Researcher: A tryptophan lies among methionines and leucines at this site on a DUF2384 domain-containing protein from Sphingomonas. The binder is a three-helix miniprotein of 68 residues.

Target: MIDQYHRSEVICLVNRLAELAERVGFKSWEVETLISVRHGVWPLSASRCEMWWPTEVQAQRIRALVEVCAGAVAMMGHDAAKWLRRRNVGLGQSPIGFLLSRANGLAEMHDLLLREAGQC

Starting binder: MSEIARNAQRLIREARRALREGIPIREEEIKKIKLMVGFLRLYIANADPEEKRRLRRFRRELKRILRQ

Modelled complex:
């Protein structure tokens, strides 16, 4: 069971994700798909956030997506939007395509980014 | 120089300063360096030759810092 402090952390991340996803250029349906929420609910309103208790899967996906988005903005600034949509040679498709075409695309991208740090 | 290159260079400078001063690099800064290494790998694949050389150099230095 998620305690009140854990839930509060996730809600703060939801607010941050709304800002970051817009900067990176995600469409609402793309975010909904990646964080596993129903069609038409993203971005979450304040009243909906008050009533919402995320699942562990939703919480995990929100944390991962915030990290990917925050990293993209921090590293590339306004170029993050171009990065998201352009074919990437290393991925064999666009980052958004990689994220959406695979059942665990978000987790795979997050792991790929962090795993490279251990190389060499 | 691209924005990612400037940001990578800044991370390197800040990490080197912390190490010279004997201050452990904060955990959140370590995560930023790890993410930069990952993003550099993806970004380098599409970069032109001059930028590839610069970004490869920065990536190597960041990886060296992580081994500290």
């Amino acid at each position: 069971m998620i305690d009140q402090y854990h839930r509060s952390e996730v809600i703060c991340l939801v607010n941050r994700l709304a800002e970051l996803a817009e900067r990176v250029g995600f469409k609402s349906w793309e975010v909904e798909t990646l964080i596993s929420v129903r069609h038409g609910v993203w971005p979450l309103s304040a009243s909906r956030c008050e009533m919402w208790w995320p699942t562990e899967v939703q919480a995990q996906r929100i944390r991962a997506l915030v990290e990917v988005c925050a990293g993209a903005v921090a590293m590339m600034g306004h170029d993050a939007a171009k990065w998201l949509r352009r074919r990437n040679v290393g991925l064999g498709q666009s980052p958004i395509g990689f994220l959406l075409s695979r059942a665990n695309g978000l987790a795979e991208m997050h792991d790929l980014l962090l795993r490279e740090a251990g190389q060499c | 120089m691209s924005e990612i290159a400037r940001n990578a260079q800044r991370l390197i400078r800040e990490a080197r300063r912390a190490l010279r001063e004997g201050i452990p690099i904060r955990e959140e800064e370590i995560k930023k360096i790890k993410l930069m290494v990952g993003f550099l790998r993806l970004y380098i694949a599409n970069a032109d030759p001059e930028e590839k050389r610069r970004l490869r150099r920065f990536r190597r230095e960041l990886k060296r810092i992580l081994r500290q």

Modeller: That tryptophan is the target's W83, and the binder's second helix supplies most of the interface. All structures and effects on binding here are computed judgements of a modelled interface, not measurements.

Researcher: The first round substitutes L42K in that helix. Will the target be bound less tightly?

Modeller: Yes, far less tightly, by prediction. L42 rests against the target's L91 and L112, and its backbone hydrogen-bonds to N88. With lysine, the complex cannot be modelled reliably, so its contacts are unknown. A charge probably suits those greasy neighbours poorly. The parent sequence, our best so far, stays.

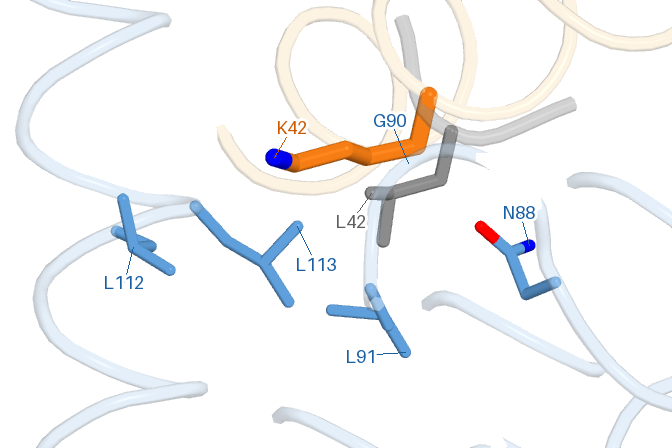
L42K near the target's N88, L91, L112 and L113, with the old side chain gray, the new one orange and target residues blue. Only one of the repeated predictions is pictured each time, with dashes for its possible hydrogen bonds; a bond that most other predictions lack is treated as absent in the text.

Researcher: Would you expect F39M to destabilise the binder–target complex?

Modeller: Yes, it is likely to be severely destabilised. The binder's F39 nestles among the target's G71, A72, M75, M76, W83 and L113. Methionine gives no trustworthy binding arrangement. It is also hydrophobic, so I infer that the pocket needs the ring's broad, rigid shape. F39 stays.

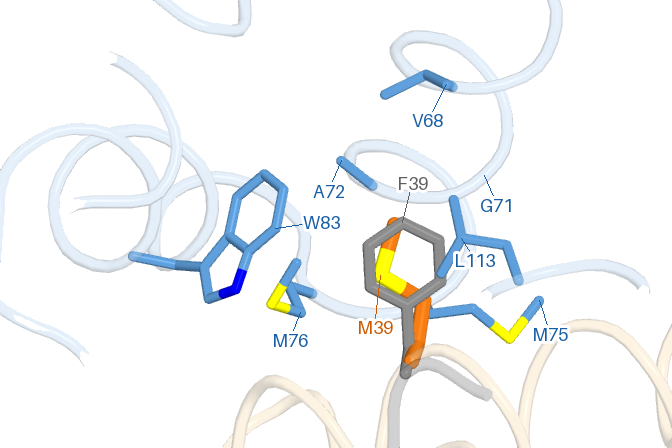
F39M amid the target's G71, A72, M75, M76, W83 and L113.

Researcher: Is binding lower or higher after I4Y, in the first helix?

Modeller: Much lower, in the prediction. Tyrosine touches the target's M75 and M76, as isoleucine does. However, the binder's E3 and Y43 both lose M76, while its L40 picks up M75. The bulkier ring may disturb how the helices sit around those methionines. It is not kept.

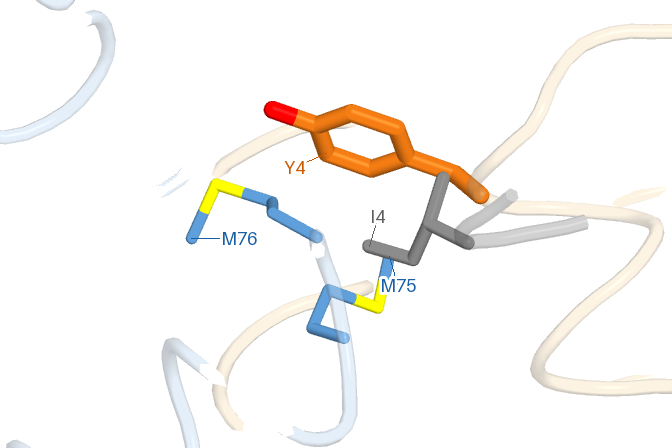
I4Y beside the target's M75 and M76.

Researcher: Will the target be held less tightly after K31R, in the second helix?

Modeller: No, it is predicted to be held more tightly. Lysine forms a salt bridge with the target's E67. Arginine retains the bridge and also lies against that glutamate, as the binder's L35 now does too. Its broad, flat charged group plausibly makes a closer fit. K31R enters the parent sequence.

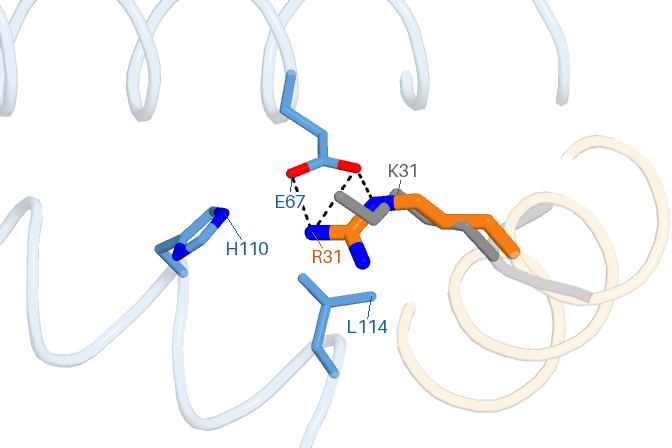
K31R with the target's E67, H110 and L114.

Researcher: Would you expect R67P, near the end of the binder's third helix, to destabilise the complex?

Modeller: Yes, destabilisation is likely. The arginine only grazes the target's C120, and proline makes no lasting contact. Farther away, the binder's I4 loses the target's M76. Proline may unsettle the helix end, but the local contacts do not explain the decline. The arginine remains.

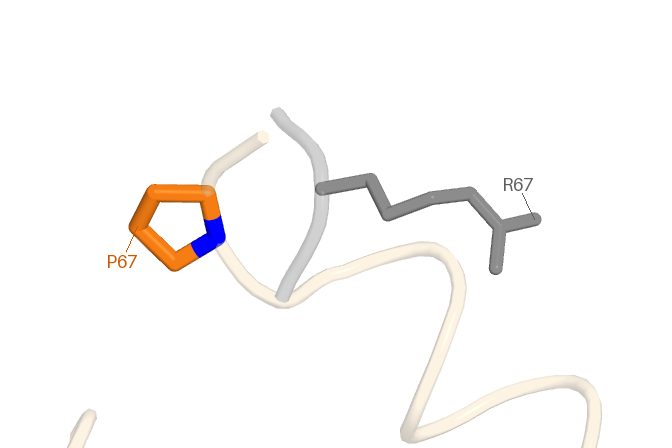
R67P, with the old binder overlaid on the new pose and no target residue near enough to draw.

Researcher: Is binding lower or higher after A45P, toward the end of the second helix?

Modeller: Higher, as modelled. Alanine and proline both touch the target's V89, so no new partner accounts for the gain. A side chain larger than alanine's may simply cover that valine better. A45P is carried forward alongside K31R.

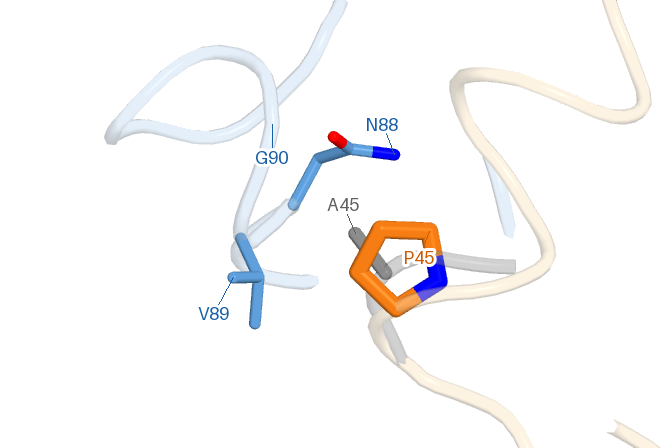
A45P next to the target's N88, V89 and G90.

Researcher: Will the target be bound less tightly after M36A, in the middle of that helix?

Modeller: No, tighter binding is predicted. Alanine still reaches the target's M75, as methionine does. The binder's L42 gains the target's L113, although L35 loses E67. Perhaps a small residue that favors helices lets this one settle more comfortably against M75. M36A joins the parent sequence.

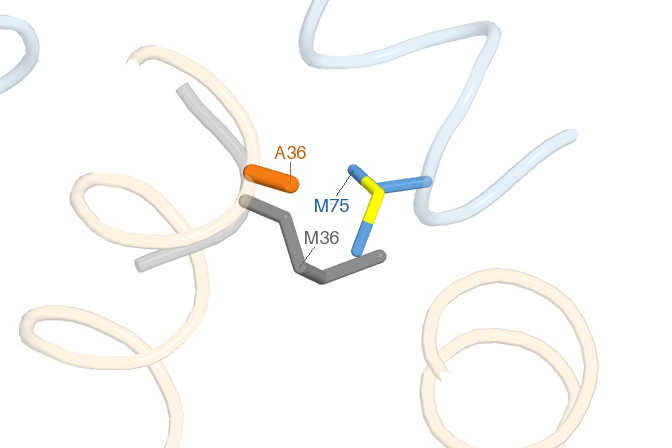
M36A facing the target's M75.

Researcher: Would you expect L66H, in the third helix, to destabilise the complex?

Modeller: No, its stability likely stays the same. Leucine merely brushes the target's E116, whereas histidine leans on it, and the binder's R31 gains the target's L114. These additions bring no evident benefit, perhaps because position 66 is peripheral. The parent sequence keeps leucine.

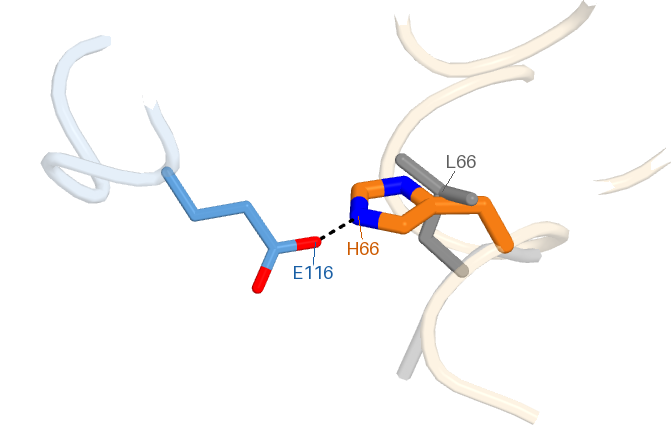
L66H beside the target's E116.

Researcher: Is binding lower or higher after Y43F, back in the second helix?

Modeller: The prediction is lower. Tyrosine contacts the target's M76, and phenylalanine contacts both M76 and W83. The binder's K63 also gains the target's C120, but I4 loses M76. Removing the hydroxyl may shift the ring at the cost of neighbouring packing. No hydrogen bond from it to the target is evident, so the cause is uncertain. Y43 stays.

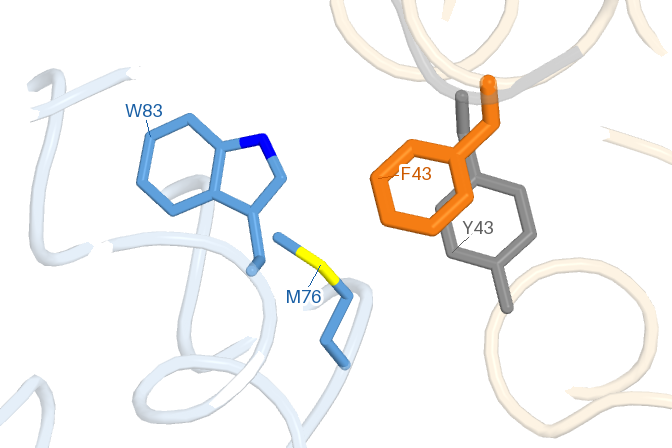
Y43F with the target's M76 and W83.

Researcher: Will the target be bound less tightly after K34M, earlier in the same helix?

Modeller: No, about equally tightly, according to the model. Lysine skims the target's L113 and L114, while methionine settles against L114 and A117. The binder's L35 regains the target's E67 and L40 meets M75, but R41 approaches the target's R115, another positive charge. Repulsion might offset the added packing. The substitution is not adopted.

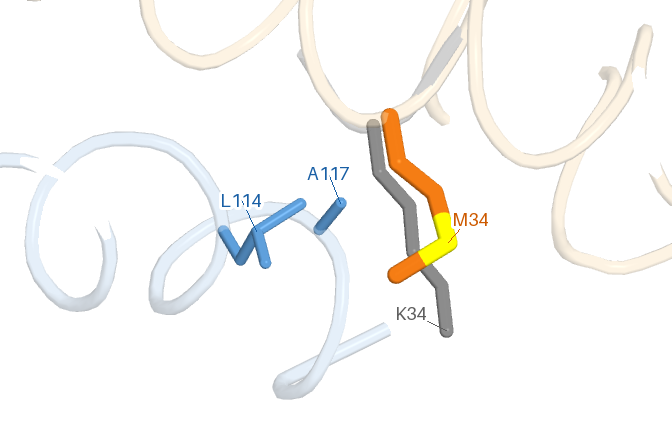
K34M near the target's L114 and A117.

Researcher: Would you expect R59K, in the third helix, to destabilise the complex?

Modeller: No, I expect stability to be essentially unchanged. Arginine has only a glancing contact with the target's E116, and lysine has no persistent partner there. The positive charge is preserved, and there seems to be little interaction to lose. The parent sequence is unaltered.

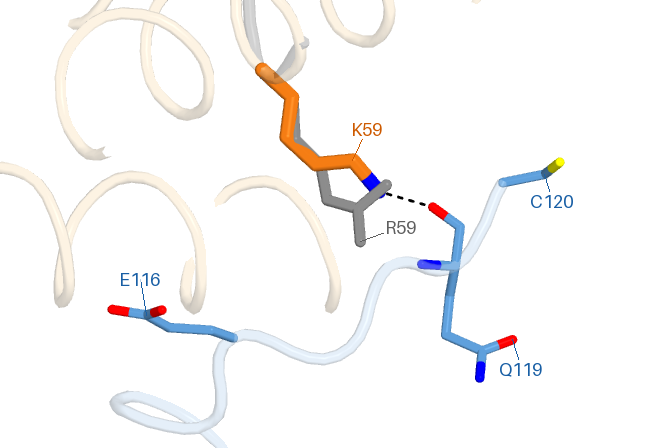
R59K with the target's E116, Q119 and C120.

Researcher: Is binding lower or higher after A36P?

Modeller: Far lower, by prediction. Alanine touches the target's M75, and proline adds G71 and A74. The binder's K34, L35 and V37 also gain the target's L114, L113 and A117, respectively. But L42 loses both its backbone hydrogen bond to N88 and its contact with L91, and E3 loses M76.

Proline lacks the backbone hydrogen that helical bonding needs, so in mid-helix it probably bends the main binding surface. Position 45, near the helix end, presumably accommodates it more easily. A36 is retained.

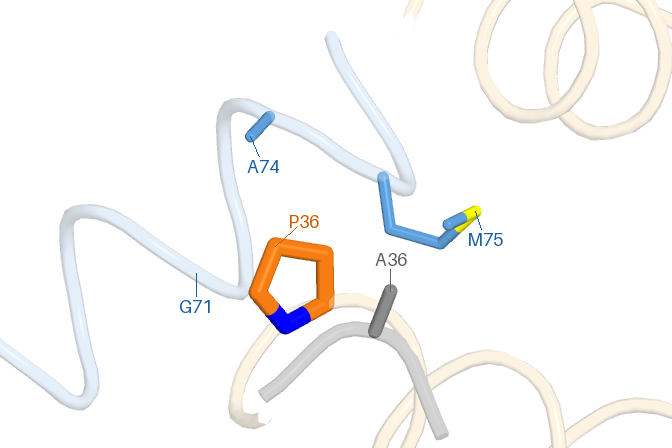
A36P against the target's G71, A74 and M75.

Researcher: Will the target be held less tightly after N46D, at the end of the second helix?

Modeller: No, the modelled grip is about the same. Asparagine hydrogen-bonds to the backbone of the target's R87 and V89 and lies against V89. Aspartate keeps both interactions with V89 but trades the R87 bond for one to N88. That looks like an even exchange between similarly sized polar groups. N46 remains.

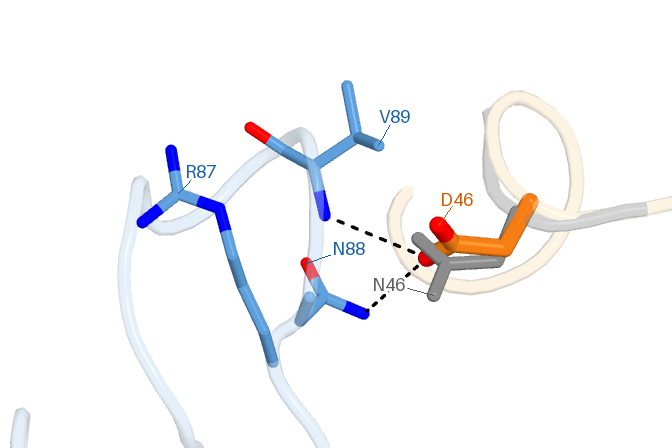
N46D with the target's R87, N88 and V89.

Researcher: Would you expect P45F to destabilise the complex?

Modeller: No, stability likely holds level. Proline touches the target's V89, and phenylalanine extends to G90 as well. Meanwhile, the binder's N46 loses packing with the target's V89, L42 with L113, and R31 with E67. Gains and losses may cancel, and the position apparently has room for a large ring. Proline stays.

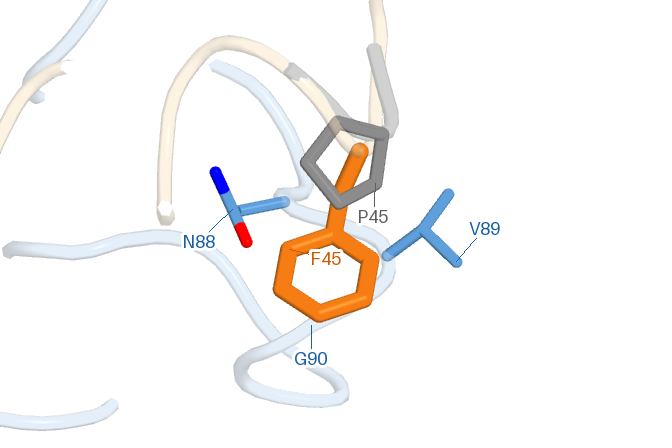
P45F beside the target's N88, V89 and G90.

Researcher: Is binding lower or higher after P45T?

Modeller: Neither; it is predicted to be essentially the same. Threonine keeps proline's contact with the target's V89, adds G90, and hydrogen-bonds to N88 and the G90 backbone. The binder's N46 no longer lies against V89. The new bonds may only replace bonds to water. Since threonine and phenylalanine both match proline, its rigidity seems unnecessary, and coverage of V89 is the common feature. The parent sequence keeps P45.

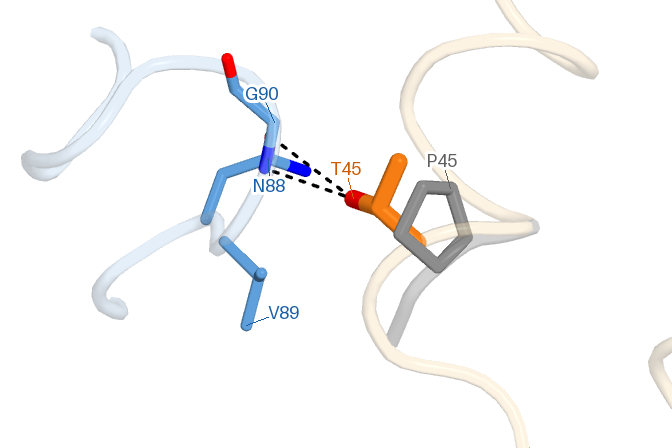
P45T beside the target's N88, V89 and G90.

Researcher: Will the target be bound less tightly after L66Q?

Modeller: No, the computed binding is about equally tight. Glutamine, like leucine, hardly reaches the target's E116, and the binder's R31 gains the target's L114, as it does with histidine here. Similar outcomes for all three side chains suggest that this position contributes little. L66 stays.

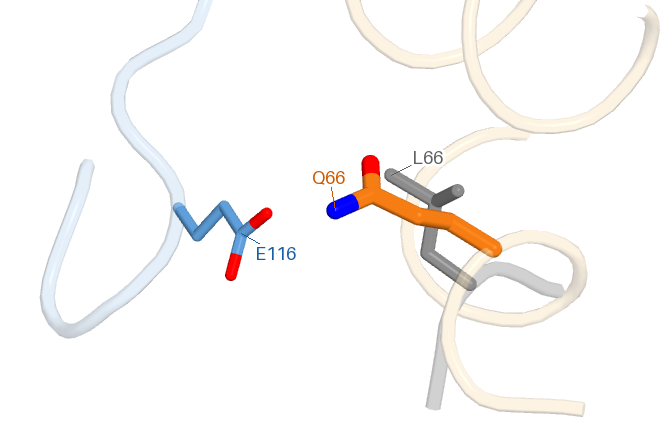
L66Q near the target's E116.

Researcher: Which design comes out best overall?

Modeller: The one carrying K31R, M36A and A45P. It is predicted to bind far better than the starting design, and its interface is modelled with confidence.

Final binder: MSEIARNAQRLIREARRALREGIPIREEEIRKIKLAVGFLRLYIPNADPEEKRRLRRFRRELKRILRQ

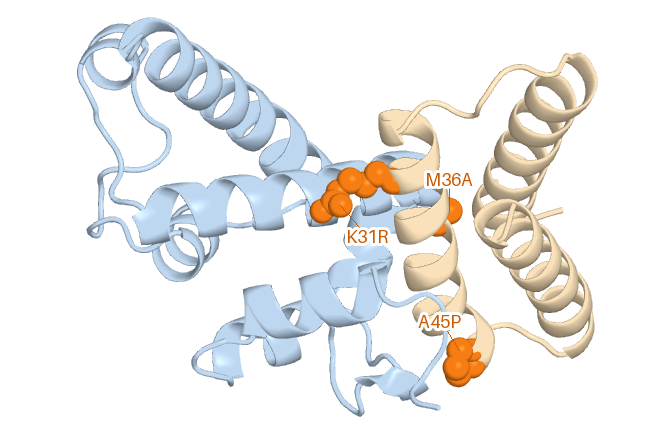
The whole final complex, with the target pale blue, the binder pale orange and side chains that differ from the start as orange spheres.

Researcher: What does this target want from a binder?

Modeller: The predictions favor an unbroken helix with hydrophobic anchors: phenylalanine at binder position 39, in the pocket lined by the target's M75, M76 and W83, and leucine at 42, against L91 and L113. Around the target's methionines, they favor isoleucine at 4, a small alanine at 36 and tyrosine at 43.

Toward the edges, they favor arginine at 31 to pair with the target's E67. Proline, threonine or phenylalanine at 45 can cover V89, and asparagine or aspartate at 46 can hydrogen-bond to that stretch of the target. Binder positions 34, 59 and 66 tolerate the substitutions tried.

The predictions argue against lysine at 42, methionine at 39, tyrosine at 4, phenylalanine at 43, and proline at 36 or 67. They favor preserving the fit around the target's methionines and the anchors at 39 and 42 over simply adding contacts.